# Mutating a nanobody against a Eubacteriales response regulator

The starting design was a 121-residue nanobody modelled against a largely helical surface of a Eubacteriales response regulator containing a CheY-like receiver domain and a GGDEF domain. The target sequence may represent just one domain of that protein.

Target: MSHYLDKLKAGGVDVSGTMDRFMNNEDLYKRILKKFLADTSFSDAAKAKEEGRDEDAQMYIHTLKGVSANLGLTPIFTITDEMMQHFRSDNLEAAYGLFDPLKETYDKFIKLINEI

Starting nanobody: EVQLVESGGGLVKPGGSLRLSCAASGFSISEFLLAWFRQAPGKEREFVSAILVSGLTYYVDSVKGRFTISRDNAKNSLYLQMNSLRAEDTAVYYCAALDRGTDTGVGGGYWGQGTLVTVSS

Backbone model:
Amino acid sequence: MSHYLDKLKAGGVDVSGTMDRFMNNEDLYKRILKKFLADTSFSDAAKAKEEGRDEDAQMYIHTLKGVSANLGLTPIFTITDEMMQHFRSDNLEAAYGLFDPLKETYDKFIKLINEI
Amino acid sequence: EVQLVESGGGLVKPGGSLRLSCAASGFSISEFLLAWFRQAPGKEREFVSAILVSGLTYYVDSVKGRFTISRDNAKNSLYLQMNSLRAEDTAVYYCAALDRGTDTGVGGGYWGQGTLVTVSS
Repeated sequence: MSHYLDKLKAGGVDVSGTMDRFMNNEDLYKRILKKFLADTSFSDAAKAKEEGRDEDAQMYIHTLKGVSANLGLTPIFTITDEMMQHFRSDNLEAAYGLFDPLKETYDKFIKLINEI
Repeated sequence: EVQLVESGGGLVKPGGSLRLSCAASGFSISEFLLAWFRQAPGKEREFVSAILVSGLTYYVDSVKGRFTISRDNAKNSLYLQMNSLRAEDTAVYYCAALDRGTDTGVGGGYWGQGTLVTVSS
């Protein structure tokens, strides 16, 4: 296992499951993972929340959930999945209450991905 | 029965264009990382392009600017628009749905049977 995959695993990525999906092609995974640095779904969700555009915020969180699943970013997936459950229950306050822990986790992965 | 079926391959002259389609049945592509691979005669299968759920795309350098990957979740389909084709693009092209694993409960990826693209004078 390459040292950057060790860092991802320590950060909570399901490396073995993710690598199975990427045909154990570490270079392919790394290159596609770097595309996460171009992700705007978190910043778009935050802006939509600030502007009172609640349906847009929900849509962007759903997108972030899907991208985190694609890349094996389990801590982001877990928080966004919980947020989606709150959105589906019309509990906007509970969904938005998870924004701070999501931001902390998201920023951690952006930093981690920049370093590999 | 889960299937991915490629179509749109054929014979084309250098500089020409082709649009490949990949139709999925038996599952929804909406949460999958989708990709195109290709295999030239006597070579190993190589990655060409990918598109994430978000619409973010990646291309290998040799096709960047000439190929465009896209998805249409409503039609359960993946596409590859190939422009400015070169002889070195000759290959069997495969679509793949690379499963993210745990959310769907389905392991592994799904692959099509391939469609032949021949770029020749």

Numbering runs sequentially along each chain, without an antibody scheme. The nanobody's CDR2 reached from target Arg31, Lys35, Ala38 and Asp39 across to Gly66, Asn70 and Leu71. CDR1 met target Phe22 and Asn70, while CDR3 touched target Arg21 and Ala69. Framework residues Phe37, Phe47 and Trp111 covered the target's hydrophobic Met23, Leu28 and Ile32.

All structures and binding outcomes described here came from computation, and none was measured. Each variant was compared with the reference, meaning the best design up to that point.

## Val53Ile

With Val53Ile in CDR2, the complex was predicted to be less stable. Isoleucine still lay against target Gly66 and Asn70, but the backbone hydrogen bonds from binder positions 53 and 31 to Asn70 disappeared. The extra methyl group may have nudged the loops out of alignment, and valine was kept.

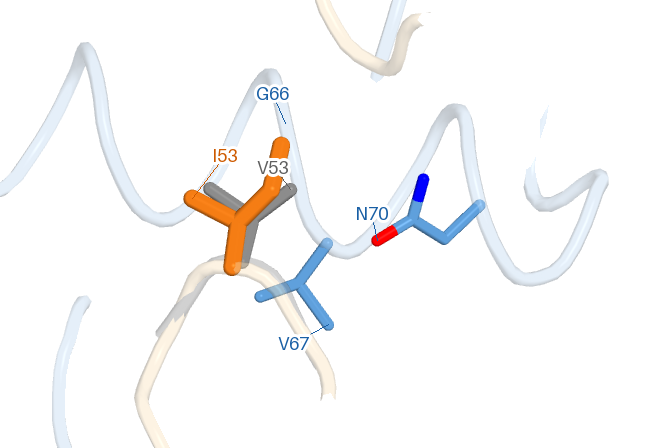
Val53Ile, with the old side chain in gray, the new one in orange, and target Gly66, Val67 and Asn70 in blue. Each close-up shows one of several predicted models, with close polar atoms joined by dashes; a bond that most other predictions lack is treated as absent in the text.

## Leu56Trp

There was reason to expect weaker binding from Leu56Trp in CDR2. Tryptophan retained leucine's contacts with target Ala38 and Asp39 and added Lys35 and Phe36, yet binder Glu31 lost its backbone hydrogen bond to target Asn70. Broader local packing apparently did not repay a disturbance elsewhere, so leucine stayed.

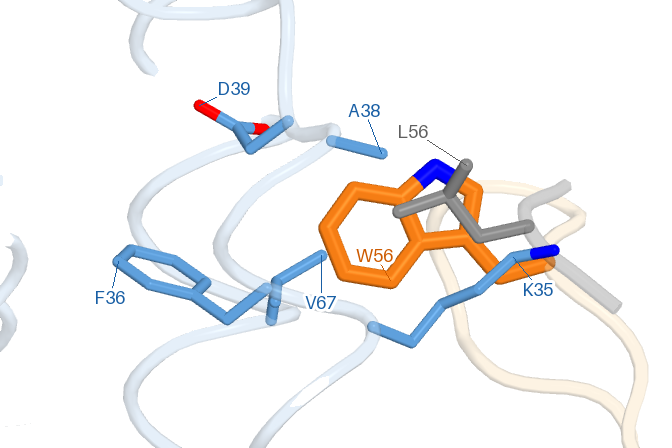
Leu56Trp beside target Lys35, Phe36, Ala38 and Asp39.

## Asp103Tyr

The Asp103Tyr variant came out about level with the reference in predicted binding. Neither side chain made a lasting target contact from this CDR3 position, which probably explains why exchanging a charge for an aromatic ring mattered so little. The mutation was not carried forward.

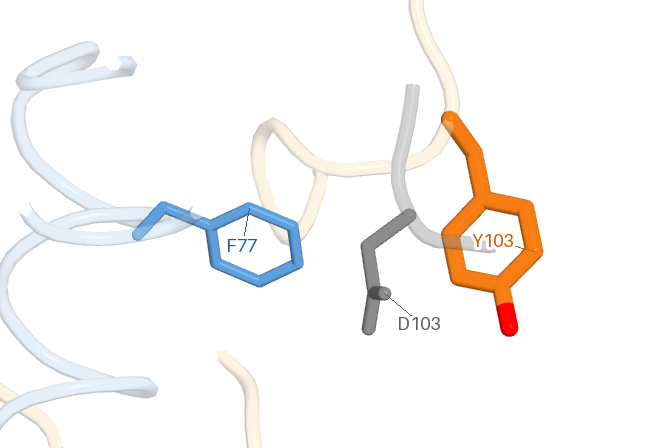
Asp103Tyr shown with target Phe77.

## Ser54Val

Checked in silico, Ser54Val looked like a large downgrade. The CDR2 serine had only grazed target Thr63 and Val67, and the valine variant could not be placed reliably on the target. A branched side chain may have lacked room, although there were no dependable new contacts to confirm this. Serine remained.

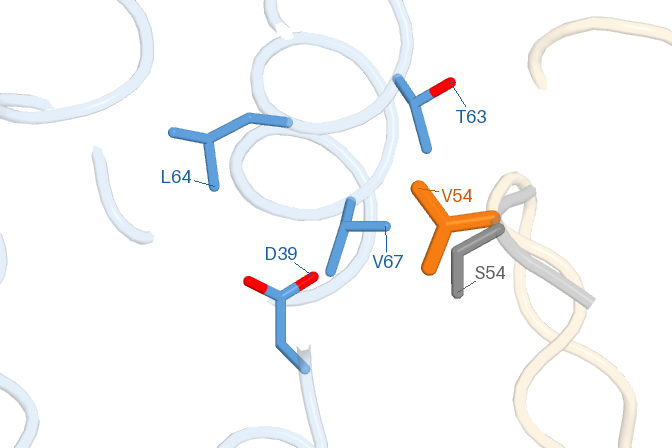
Ser54Val laid onto the earlier design's pose, with target Asp39, Thr63, Leu64 and Val67.

## Tyr58Asp

For the Tyr58Asp variant, the modelled interface bound better. This CDR2 tyrosine had rested against target Arg31 and hydrogen-bonded to it. Aspartate formed salt bridges with both Arg31 and Lys35 and touched Ile32, suggesting that a negative charge suited this basic stretch of target helix.

Nearby, binder Tyr59 gained a backbone hydrogen bond to target Arg31, and framework Phe37 and Phe47 picked up target Leu28 and Arg31, respectively. This variant became the reference.

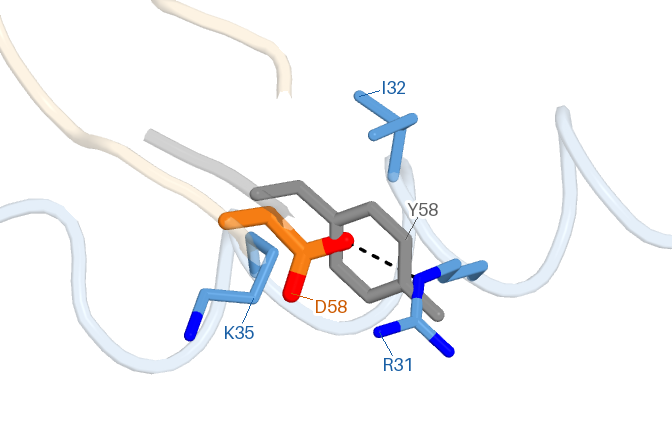
Tyr58Asp beside target Arg31, Ile32 and Lys35.

## Asp99Gly

Once the binder acquired Asp99Gly in CDR3, the complex was expected to be more stable. In the reference, aspartate only brushed target Arg21. Glycine made similarly faint contact with Arg21, Phe22 and Asn70, while binder Val53 lost its packing against target Gly66.

These contacts did not explain the gain, though removing a side chain may have relieved crowding or freed the backbone. Asp99Gly joined Tyr58Asp in the reference.

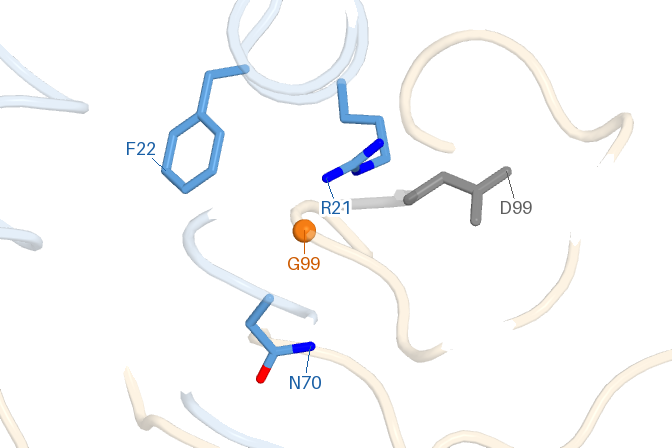
Asp99Gly with target Arg21, Phe22 and Asn70, the old binder laid onto the new pose.

## Leu52Phe

The prediction for Leu52Phe was that it bound the target better. Leucine at this CDR2 position had been touching only target Ile32, whereas phenylalanine reached Ile32, Lys35, Phe36 and Val67. The larger ring seemed to fill a mostly hydrophobic space between helices.

Binder Val53 also settled against target Gly66 and Val67, although binder Arg100 drew near the similarly charged target Arg21. Leu52Phe was added to the reference.

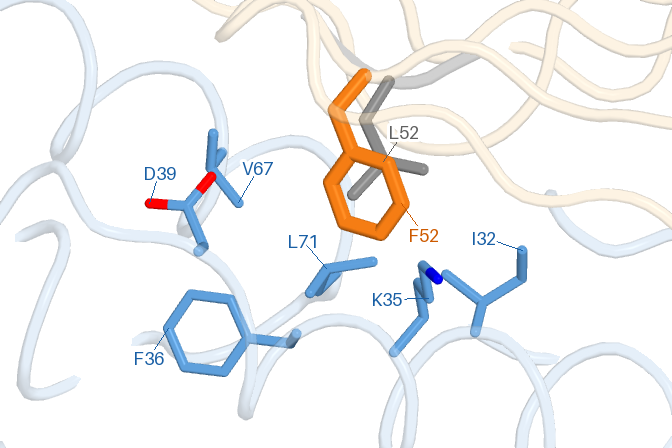
Leu52Phe among target Ile32, Lys35, Phe36, Val67 and Leu71.

## Ser54Met

Ser54Met was expected to make binding far weaker. By now the serine was hydrogen-bonded to target Asp39, and methionine traded that bond for contact with target Thr63. Packing shifted elsewhere too, with binder Phe52 leaving target Phe36 and gaining Leu71. The site appeared to need a small polar group, and serine was retained.

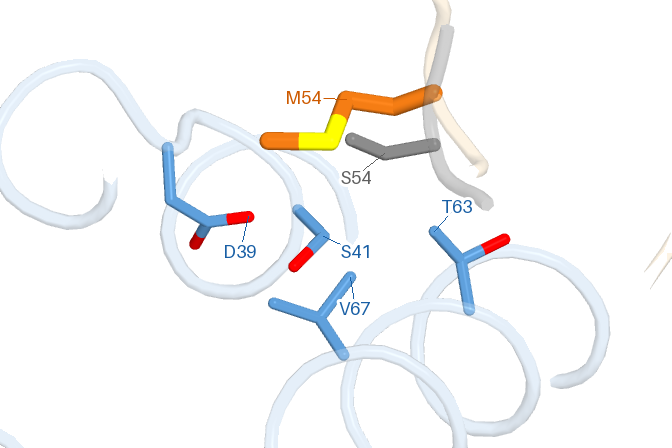
Ser54Met with target Asp39, Ser41, Thr63 and Val67.

## Gly99Ser

On computational inspection, Gly99Ser looked like a step down. Glycine in the current reference formed a backbone-to-backbone hydrogen bond with target Arg21. Serine replaced it with other hydrogen bonds to Arg21 and Asn70 and pressed against both residues and Phe22.

However, binder Leu33, Phe52 and Leu98 lost contact with target Ile32, Phe36 and Met23, respectively. Making room for serine may have shifted the packing unfavorably despite gains elsewhere, so glycine stayed.

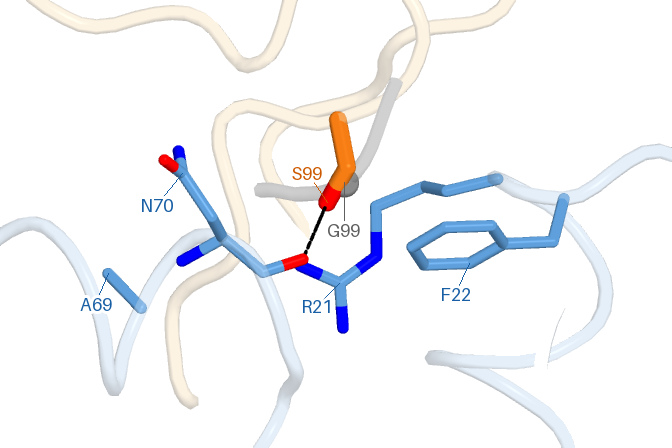
Gly99Ser beside target Arg21, Phe22, Ala69 and Asn70.

## Asp58Tyr

For Asp58Tyr, which restored the starting residue, computed binding was far worse. Tyrosine lay against target Arg31 and Lys35 but could not replace aspartate's salt bridge to Arg31. The exchange had now favored aspartate in both directions and in different backgrounds, supporting charge pairing as the reason. The reference kept Asp58.

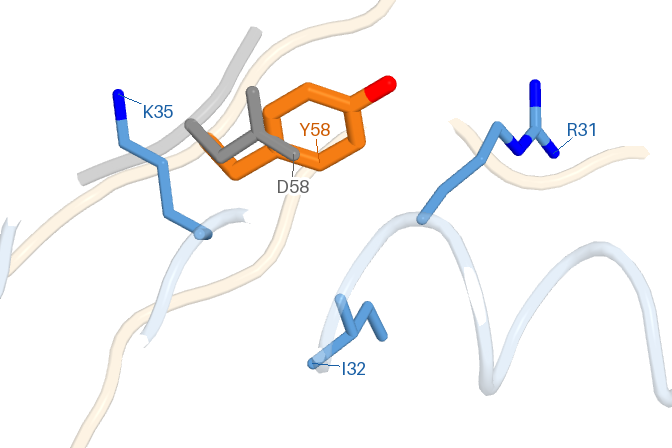
Asp58Tyr with target Arg31, Ile32 and Lys35.

## Leu98Phe

Giving the binder Leu98Phe in CDR3 lowered the predicted stability of the complex. Leucine had contacted target Phe22 and Met23, while phenylalanine met Phe22 and Leu28. Binder Leu33 also stopped packing against target Asn70, and binder Val53 against target Gly66 and Val67. The ring may have displaced the binder from that helix, and it was not adopted.

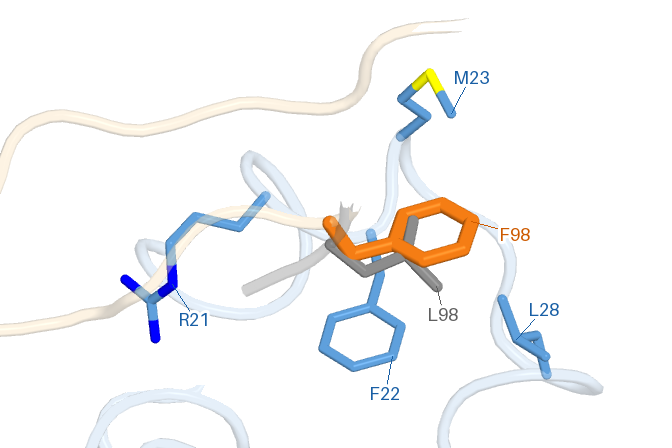
Leu98Phe near target Arg21, Phe22, Met23 and Leu28.

## Thr57Glu

There was reason to expect neither stronger nor weaker binding from Thr57Glu. Both residues hydrogen-bonded to target Lys35 through the CDR2 backbone, and glutamate added no salt bridge. A negative charge thus seemed useful only where it could reach a partner, as at neighboring position 58. Threonine was kept.

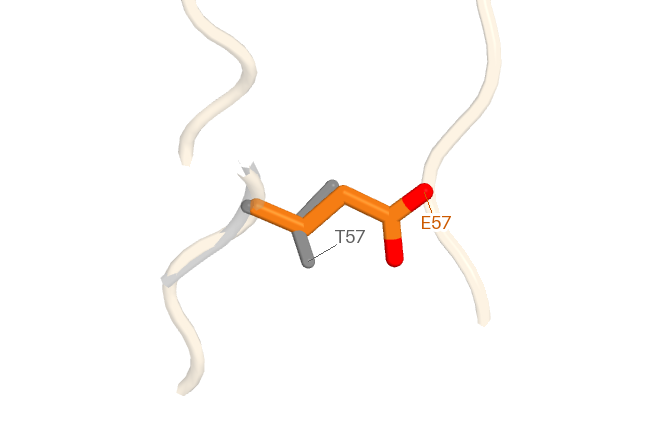
Thr57Glu, with no target residue close enough to be drawn.

## Phe52Ile

The Phe52Ile variant turned out to bind worse in the model. Phenylalanine had spanned target Ile32, Lys35, Phe36 and Val67, but isoleucine scarcely reached Ile32. Together with the earlier leucine, this suggested that hydrophobicity alone was insufficient and that the ring's reach mattered. Phe52 remained in the reference.

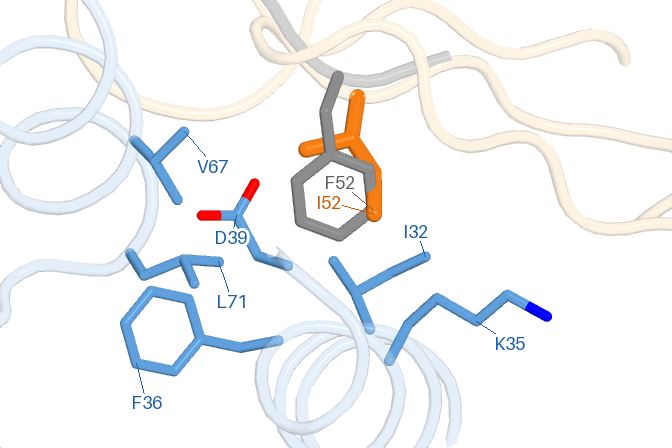
Phe52Ile among target Ile32, Lys35, Phe36 and Val67.

## Leu56His

Assessed in silico, Leu56His looked like a major setback. Leucine had rested on target Lys35, Ala38 and Asp39, whereas histidine just skimmed Ala38. Binder Ser54 lost its hydrogen bond to target Asp39, and binder Phe52 lost target Phe36 and Val67.

An added salt bridge from binder Asp58 to target Lys35 did not compensate. Leucine, which was retained, probably helped seat the surrounding loop.

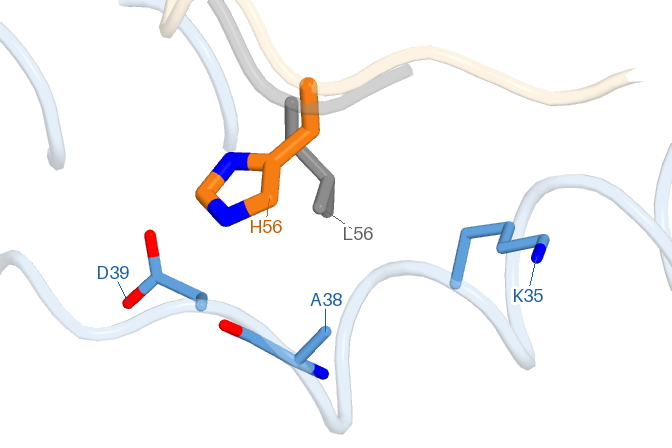
Leu56His beside target Lys35, Ala38 and Asp39.

## Arg100Gln

For the Arg100Gln variant in CDR3, the interface was predicted to bind about as well as before. Glutamine preserved the packing against target Arg21 and the backbone hydrogen bond to target Asn70 while removing a close pairing of positive charges. That repulsion with Arg21 apparently cost little, and the reference was unchanged.

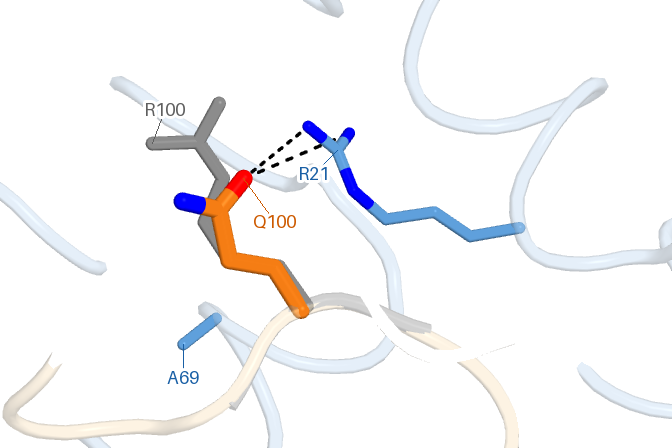
Arg100Gln with target Arg21 and Ala69.

## Gly99Ala

With Gly99Ala, the modelled complex became far less stable. Alanine contacted target Arg21, Phe22 and Asn70 and made a backbone hydrogen bond to Asn70, but glycine's backbone bond to Arg21 was gone. Binder Leu33, Phe52 and Leu98 each lost a hydrophobic contact.

Even a methyl group seemed too much here, and serine's additional hydrogen bonds may have softened the same penalty. Glycine was kept.

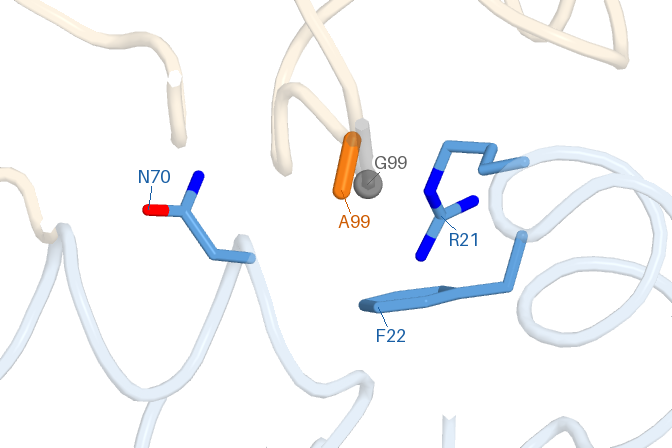
Gly99Ala beside target Arg21, Phe22 and Asn70.

## Ser54Tyr

Much weaker binding was to be expected from Ser54Tyr. Tyrosine hydrogen-bonded to target His62 and lay against His62, Thr63 and Gly66, but gave up serine's bond to target Asp39. Packing by binder Leu33, Phe52 and Val53 was also disturbed. As with valine and methionine, extra bulk was a plausible cause, and serine stayed.

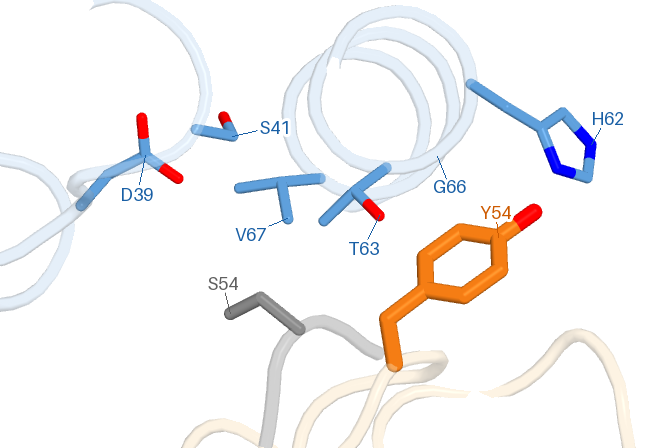
Ser54Tyr with target Asp39, His62, Thr63 and Gly66.

## Gly108Ile

As for Gly108Ile in CDR3, the prediction was poorer binding. Both residues made only glancing contact with target Arg21, but binder Gly99 lost its backbone bond to that arginine and binder Val53 came away from target Gly66 and Val67. The effect was probably indirect, through the shape of the loop, and the mutation was dropped.

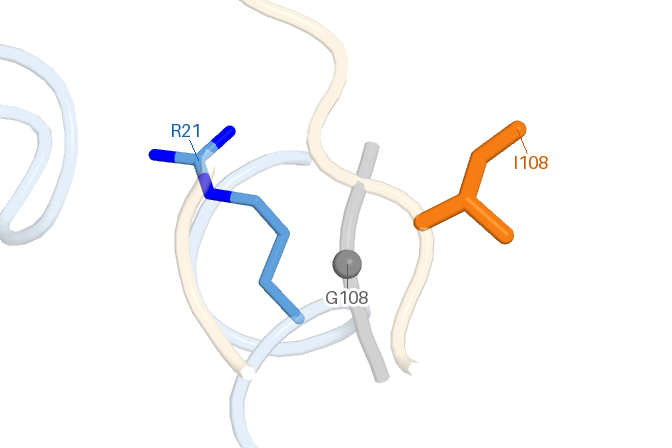
Gly108Ile shown with target Arg21.

## Tyr59Phe

Checked computationally, Tyr59Phe looked like a wash. This CDR2 position hydrogen-bonded to target Arg31 through its backbone with either residue, so the tyrosine hydroxyl appeared dispensable. The reference stayed as it was.

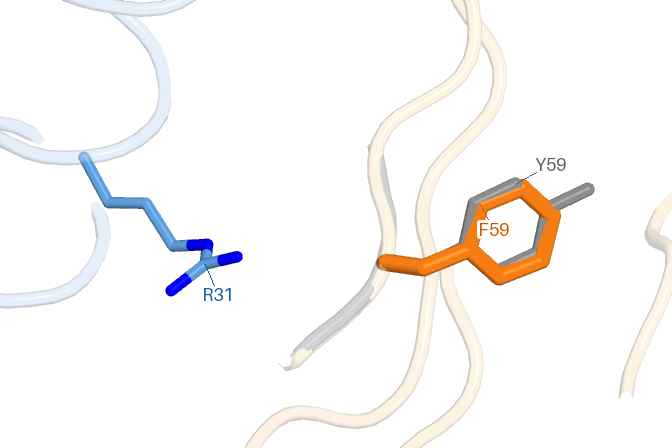
Tyr59Phe shown with target Arg31.

## The final design: Leu52Phe/Tyr58Asp/Asp99Gly

The best design overall carried Leu52Phe/Tyr58Asp/Asp99Gly. It was predicted to bind far better than the starting nanobody, and its interface was modelled with confidence.

Final nanobody: EVQLVESGGGLVKPGGSLRLSCAASGFSISEFLLAWFRQAPGKEREFVSAIFVSGLTDYVDSVKGRFTISRDNAKNSLYLQMNSLRAEDTAVYYCAALGRGTDTGVGGGYWGQGTLVTVSS

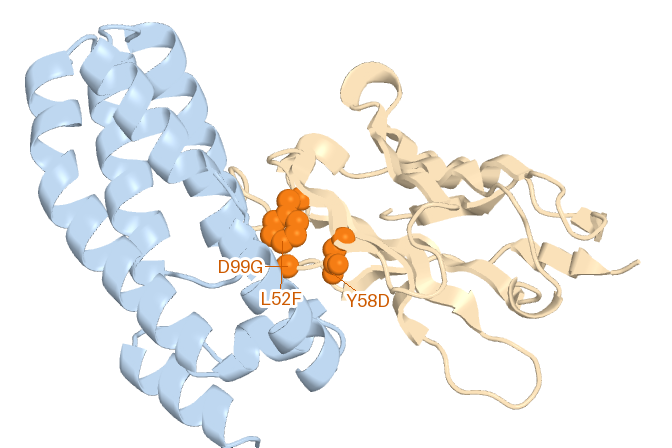
The whole final complex, with the target in pale blue, the binder in pale orange, and the side chains that differ from the start as orange spheres.

## What this target wanted from a binder

The predictions favored a closely fitted CDR2. An aromatic ring at binder position 52 reached target Ile32, Lys35, Phe36 and Val67, and an aspartate at 58 paired with target Arg31 beside Lys35. Between them, the preferred residues were a compact valine at 53, a small serine at 54 to hydrogen-bond with target Asp39, and leucine at 56.

In CDR3, the predictions favored leucine at 98 against target Phe22 and Met23, glycine at 99 for a close backbone approach to target Arg21, and glycine over isoleucine at 108. Binder Leu33, Phe37, Phe47 and Trp111 supplied further hydrophobic contact but were never varied. The single substitutions tried at 57, 59, 100 and 103 made little difference.

The changes to avoid, by these predictions, were bulk at 54, a side chain at 99, histidine at 56 and a return to tyrosine at 58. Larger hydrophobic residues at 53, 56 and 98 also fared worse. Several of these mutations added contacts locally while others vanished across the interface, so a side chain was best judged by how the whole binder sat afterward.